The target was an N-terminal domain-containing protein of the PadR transcription regulator family, from Eubacteriales: MTLPLSAPMLDLLVLSVIAEEDAYGYQIGRIIKRASATMKDSALYPILKRLQENHFVETYDRQFQGRNRKYYTITDAGRQYLAELTEEWERYRTVVDDIVKGGNLS

The starting binder was an antibody Fv: VH: EVQLVQSGAEVKKPGASVKVSCKASGYTFTKHDIHWVRQAPGQGLEWIGGIEPYSGKTFYRRKFQGRVTMTADTSTSTVYMELSSLRSEDTAVYYCARVSRVAKASQYWGQGTLVTVSS VL: DVQVTQSPSSLSASVGDRVTITCRSSESISPYYGIYDLSWYLHKPGKAPQLLIYEADELESGVPDRFSGSGSGTDFTLTISSLQPEDFATYYCQQSDDYRWTFGQGTKVEIK

The two are predicted to dock like this:
Amino acid sequence: MTLPLSAPMLDLLVLSVIAEEDAYGYQIGRIIKRASATMKDSALYPILKRLQENHFVETYDRQFQGRNRKYYTITDAGRQYLAELTEEWERYRTVVDDIVKGGNLS
Amino acid sequence: EVQLVQSGAEVKKPGASVKVSCKASGYTFTKHDIHWVRQAPGQGLEWIGGIEPYSGKTFYRRKFQGRVTMTADTSTSTVYMELSSLRSEDTAVYYCARVSRVAKASQYWGQGTLVTVSS
Amino acid sequence: DVQVTQSPSSLSASVGDRVTITCRSSESISPYYGIYDLSWYLHKPGKAPQLLIYEADELESGVPDRFSGSGSGTDFTLTISSLQPEDFATYYCQQSDDYRWTFGQGTKVEIK
């Protein structure tokens, strides 16, 4: 059983990966599956497309031995969005830990 | 630019310990695992283990379990590998390597640290 | 635990030769999202290892395209299409299983 991830949480995960190293879809997918084991390729492609349409990522092709890979790279706008998502994640994580681990729930 | 800079060569007697440092720069230190690999004279590359700097979680090759300790200091972006109960067969060049988050391999390696164990 | 065996252990070749080195895993490497976690490194005395190929068949940035990788399951190959003077070195395959690494014993490529 896995906890479902919201669209902003998936954006956070995807952008966090791409911000460190450019990556292609299969690399991104196998990393995100660590957090969402039930996620399929059919769920990943819409996320990447939306991030690209909103100009948070760009793509380029890399060809080798007749094989073409579409790589994703983060934009300046994407880094700003990632920074906002990261800040929200820290607040969320603290509240969740307080509730789960026995903090004051007043 | 990603760089890994290791501490200088060490000469040790059998039974002693050695602690090799690996200082990282040019990337987000906590986001990449650091692995340690050695090469003894006339031998191939041998994986020792690795550490996840964010959590301090370590994973060691069974051969080294109980003799190796890896730690990370996020305030100085430095990983340490300590090998105890040294034997002559531990004489080797020791490398740290930064693991790619996406490719499960490393393009970035430290310059190597020669550890010589002799009586 | 997975073991990885290279063949040959050494070879002699001339500049311009096509060189093929094989790497065999004791367990089938199952691709995850179509990705085999097997890499090839070049190592020269006094230098750090240099990554050549990752994910079995992806060329590392800045590496000449005379290097190529192929394979699946248990059998993987590094090919140097036309050996250059700087390619005389020892080559290692490296398998990653989970977060653990296993190196082959190495293949020394020497000038004939």

Numbering is sequential along each chain. Binder residues carry the prefix VH or VL, and those without a prefix belong to the target. All structures and binding effects described here came from computation, not from experiment.

The site had three parts. An acidic pair, E20 and E21, faced the heavy chain and formed salt bridges with VH K31 and VH R98, respectively. A helix bearing Y26, Q27, R30 and I31 lay against VH V102, VL Y33 and VL I35, with R30 paired to VL D37 and VL E55. Strands carrying R62, F64, R67 and R69 met the light chain in and around CDR-L2. The starting Fv served as the first template, and a variant replaced the template only by ranking higher.

In round 1, VL P31S + VL Y33F ranked lower than the template. VL P31 had made no lasting contact, whereas VL Y33 had rested against Y26, G29, R30, K33 and D41 and hydrogen-bonded to D41. Phenylalanine lacks the hydroxyl for that bond, and serine in place of proline may loosen CDR-L1. The variant could not be placed reliably on the target, and neither substitution could be blamed alone.

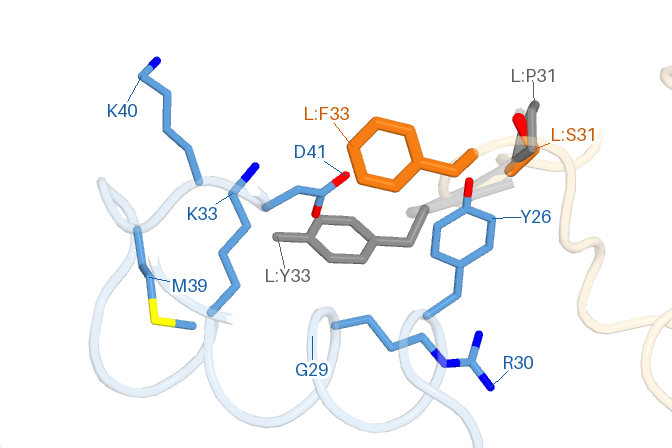
VL P31S + VL Y33F overlaid on the template's pose, with old side chains in gray, new ones in orange and target residues, including Y26, R30 and D41, in blue. Each close-up shows one of several predicted models, with close polar atoms joined by dashes; the description keeps to bonds found in a majority of the models.

Round 2, VH T28R + VL I35Y, was predicted to destabilize the complex greatly. In the template, VH T28 hydrogen-bonded to E20 and VL I35 fitted against Y26, Q27 and R30. Both replacements were bulkier, so crowding was a plausible cause, but no dependable model of the complex emerged to show it.

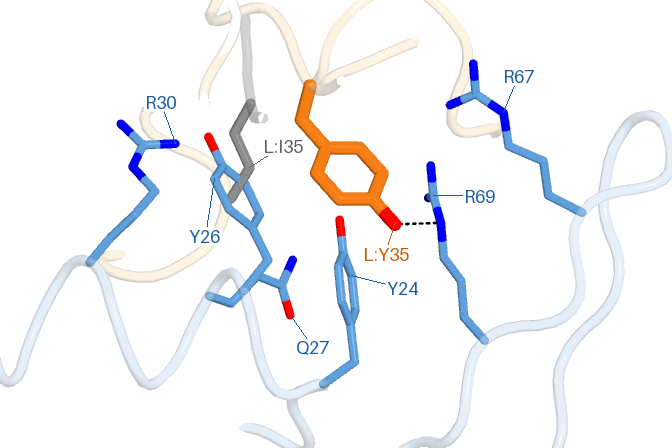
VL I35Y beside target Y26, Q27 and R30.

VH K104F, in round 3, was expected to hurt badly. This CDR-H3 lysine had lain against R30, close to the like charge of R34. Removing that repulsion might have seemed attractive, yet the variant had no well-defined binding mode. The position may have needed a flexible, polar chain more than a rigid ring.

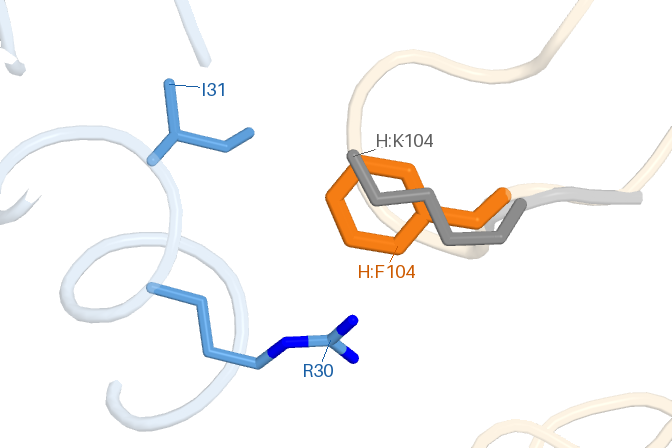
VH K104F near target R30 and I31.

Round 4 introduced VL E60W, which ranked far lower. The CDR-L2 glutamate had only grazed R62, and the variant's placement was uncertain, so the contacts did not explain so large an effect. Longer-range attraction to the basic strands was one possible role for the acid.

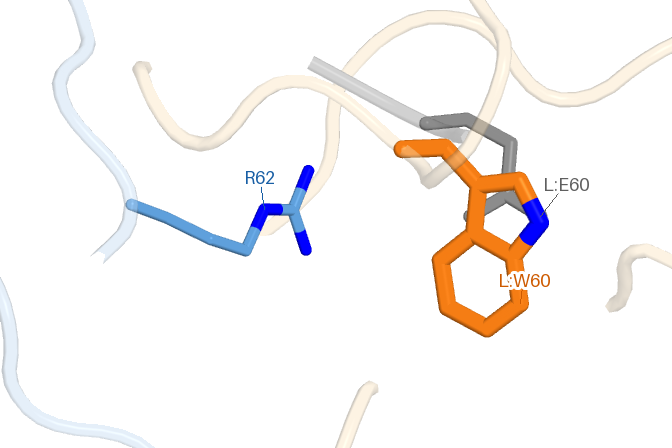
VL E60W and target R62.

In round 5, VH K31R was predicted to be tolerated, ranking about level with the template, which was retained. Arginine stayed against E20 but lost the lysine's salt bridge. Elsewhere, hydrogen bonds appeared from VH R101 to the backbone of S16 and from VL Y99 to R34. These may have compensated, or a positive charge near E20 may have sufficed.

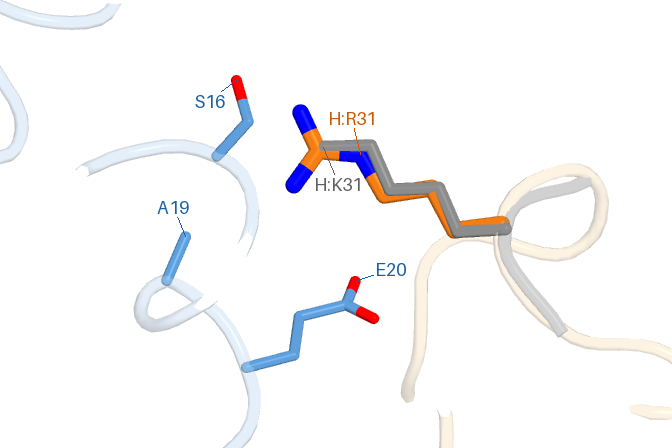
VH K31R with target S16, A19 and E20.

The substitution in round 6, VL D37T, was predicted to be highly damaging. The aspartate had formed a salt bridge with R30, and with neutral threonine no trustworthy complex was obtained. An arginine surrounded by binder side chains loses access to water, so this countercharge was probably hard to spare.

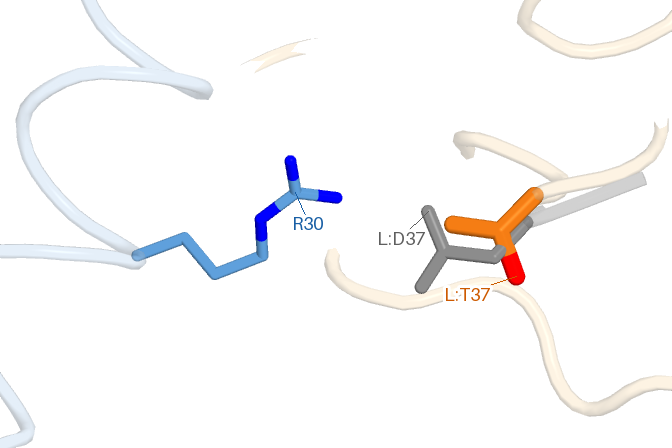
VL D37T next to target R30.

Round 7 tested VH K31Y + VL E58M, and the pair ranked lower. VH K31 had paired with E20, and VL E58 with both R67 and R69. The neutral replacements presumably weakened charge complementarity on both flanks of the site, although their separate effects and the variant's geometry remained unresolved.

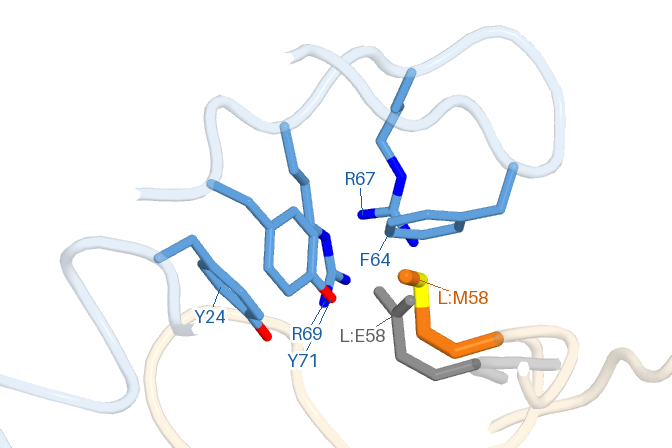
VL E58M among target F64, R67 and R69.

In round 8, VL Y32D was predicted to stabilize the complex. The tyrosine had leaned on R30, and the aspartate did likewise without forming a new salt bridge, so the contacts alone did not account for the gain. An acid may simply have suited a helix face bearing R30 and K33. This variant became the template.

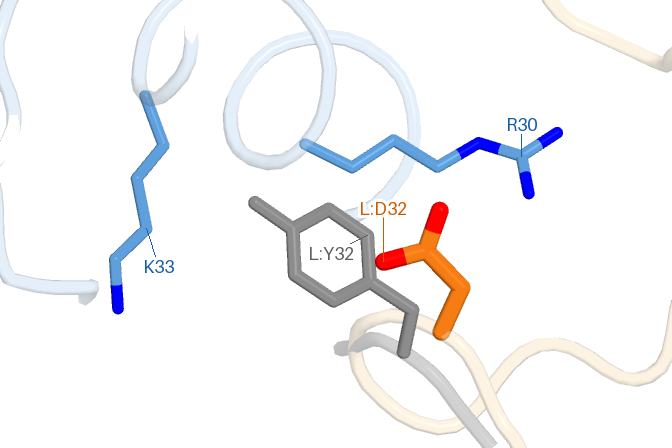
VL Y32D beside target R30 and K33.

VH A103L followed in round 9 and was expected to hurt. Like alanine, leucine only brushed Q27 and R30. VH V102 gained contact with A23 and VL E58 with F64, but E21 lost its salt bridge to VH R98 and its backbone hydrogen bonds with VH R101 and VH V102. The larger hydrophobic residue appeared to shift CDR-H3, trading polar contacts for less useful packing.

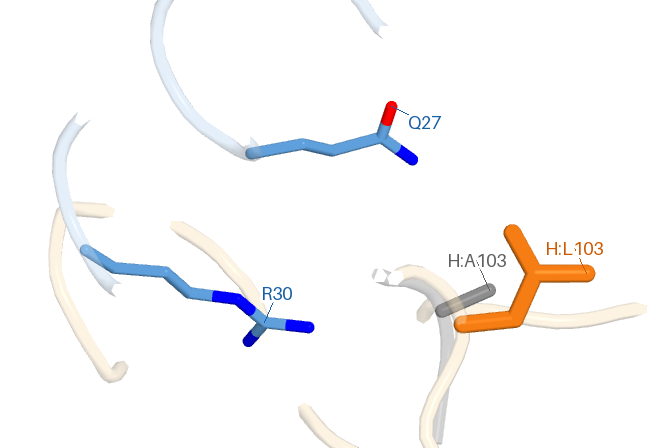
VH A103L near target Q27 and R30.

With VL W101Y, in round 10, the design ranked lower. Neither aromatic residue at this CDR-L3 position kept contact with the target, yet E21 again lost its salt bridge to VH R98 and its backbone hydrogen bond with VH V102. The tryptophan may have acted indirectly, by supporting the neighboring CDR-H3.

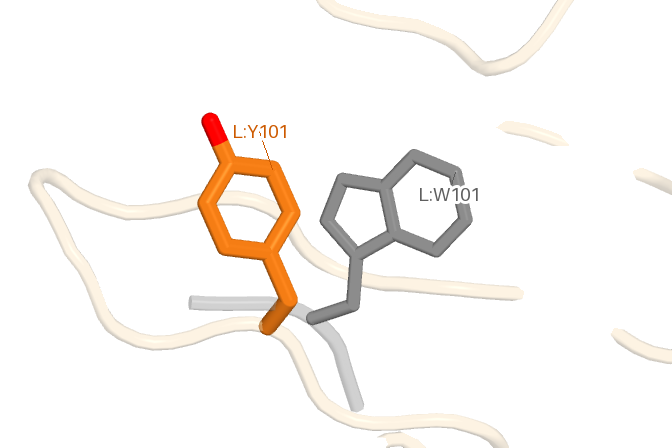
VL W101Y, with no target residue near enough to be drawn.

Round 11, VH K31M + VH K104G, was predicted to be severely damaging. It removed both the lysine paired with E20 and the one lying against R30, and left no reliable binding geometry. Glycine could also have made CDR-H3 too mobile, but this round did not separate the two effects.

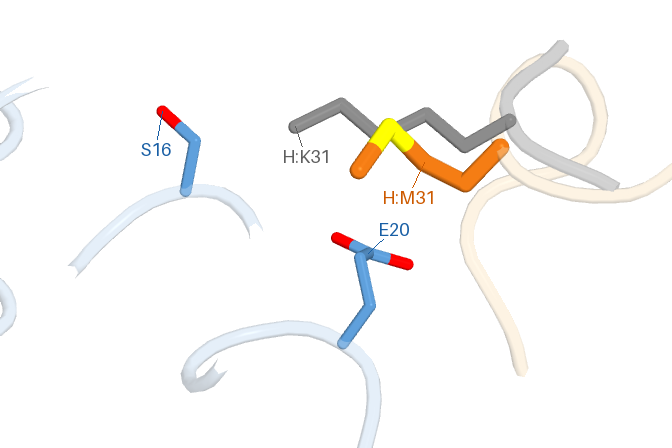
VH K31M overlaid on the template's pose, near target S16 and E20.

In round 12, VH H32F was predicted to be advantageous. The CDR-H1 histidine had touched E21, whereas phenylalanine covered both E20 and E21, and VH R101 gained a hydrogen bond to the backbone of S16. The larger ring probably fitted the aliphatic stems of the glutamates better. E21 gave up the same bonds to VH R98 and VH V102 as in round 10, so their loss alone evidently did not decide the ranking. VH H32F joined VL Y32D in the template.

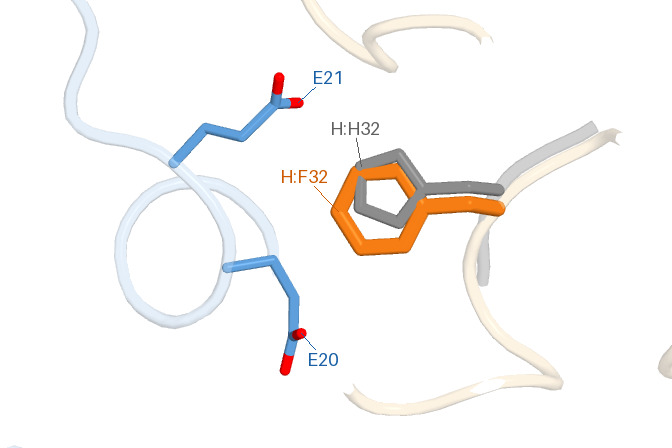
VH H32F against target E20 and E21.

Round 13 tested VH K31M alone, and it ranked far lower. Methionine resembles lysine in reach but cannot form the salt bridge to E20, and the variant could not be positioned with confidence. Together with the tolerance of arginine, this suggested that positive charge mattered here more than shape. The same substitution might have been enough to explain round 11.

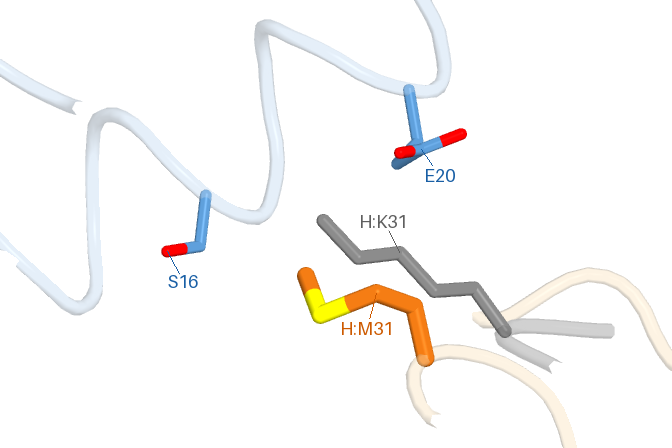
VH K31M with target S16 and E20.

VL D32S + VL I35P, in round 14, was predicted to destabilize the complex markedly. Serine lost the aspartate's contact with R30, and proline kept Y26 but no longer reached Q27 or R30. VL Y33 also parted from R30 and K33, and VH V102 from I31. The hold on the helix seemed to have loosened broadly, whether through the lost charge, a backbone constrained by proline, or both.

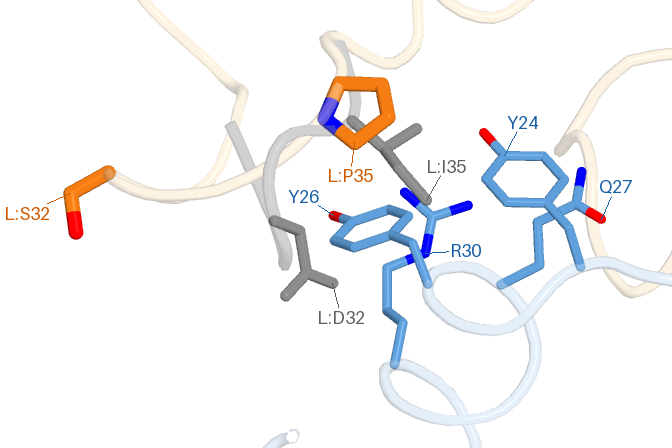
VL D32S + VL I35P near target Y26, Q27 and R30.

In round 15, VH A103N + VL Y33F was expected to help, and both were carried forward. Asparagine only skimmed Q27 and R30, as alanine had. Phenylalanine preserved the contacts with Y26, G29, R30 and K33, and since the template's tyrosine no longer bonded to D41, its hydroxyl was probably dispensable. VH R98 regained its salt bridge to E21, and VH V102 reached A23. Polar asparagine may have settled CDR-H3 where leucine had disturbed it, but neither substitution was tested alone.

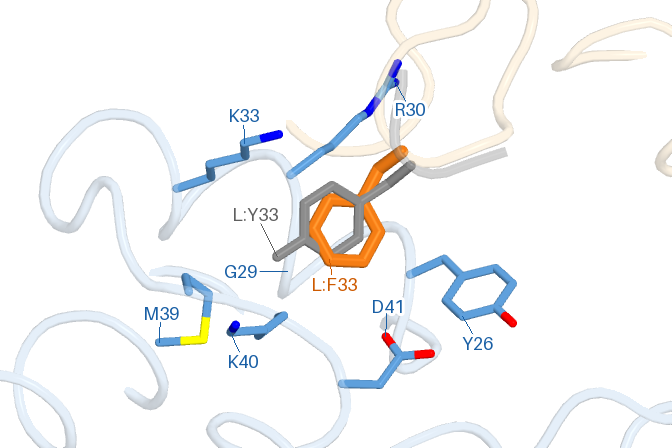
VL Y33F among target Y26, G29, R30 and K33.

The best design thus carried VH H32F + VH A103N + VL Y32D + VL Y33F and ranked far higher than the starting Fv. Its sequence was: VH: EVQLVQSGAEVKKPGASVKVSCKASGYTFTKFDIHWVRQAPGQGLEWIGGIEPYSGKTFYRRKFQGRVTMTADTSTSTVYMELSSLRSEDTAVYYCARVSRVNKASQYWGQGTLVTVSS VL: DVQVTQSPSSLSASVGDRVTITCRSSESISPDFGIYDLSWYLHKPGKAPQLLIYEADELESGVPDRFSGSGSGTDFTLTISSLQPEDFATYYCQQSDDYRWTFGQGTKVEIK

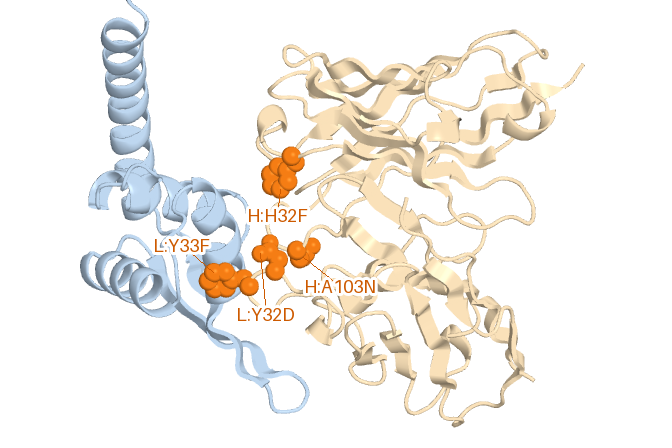
The final complex, with the target in pale blue, the binder in pale orange and the side chains that differ from the start as orange spheres.

The predictions favored a binder that matched the charge of each part of the site. At E20 and E21, they favored a cation at VH 31 and a phenyl ring at VH 32, accompanied by polar contacts from VH T28, VH R98, VH S100 and VH R101. Along the helix, they favored acids at VL 32 and VL 37 near R30, an aromatic ring at VL 33, and the branched aliphatic packing supplied by VL I35 and VH V102. At the basic strands, the best design kept an acidic CDR-L2, with VL D57 and VL E58 engaging R67 and the latter also R69. Several of these roles rested on modelled contacts alone.

The changes to avoid were neutralizing VH K31 or VL D37, putting large aromatics in place of VH K104 or VL E60, placing leucine at VH 103, and shrinking VL W101 to tyrosine. Tyrosine and proline at VL 35 also fared poorly, though only tested alongside other substitutions. Residues with little or no target contact could still matter to predicted binding, perhaps by shaping the loops that carried the interface.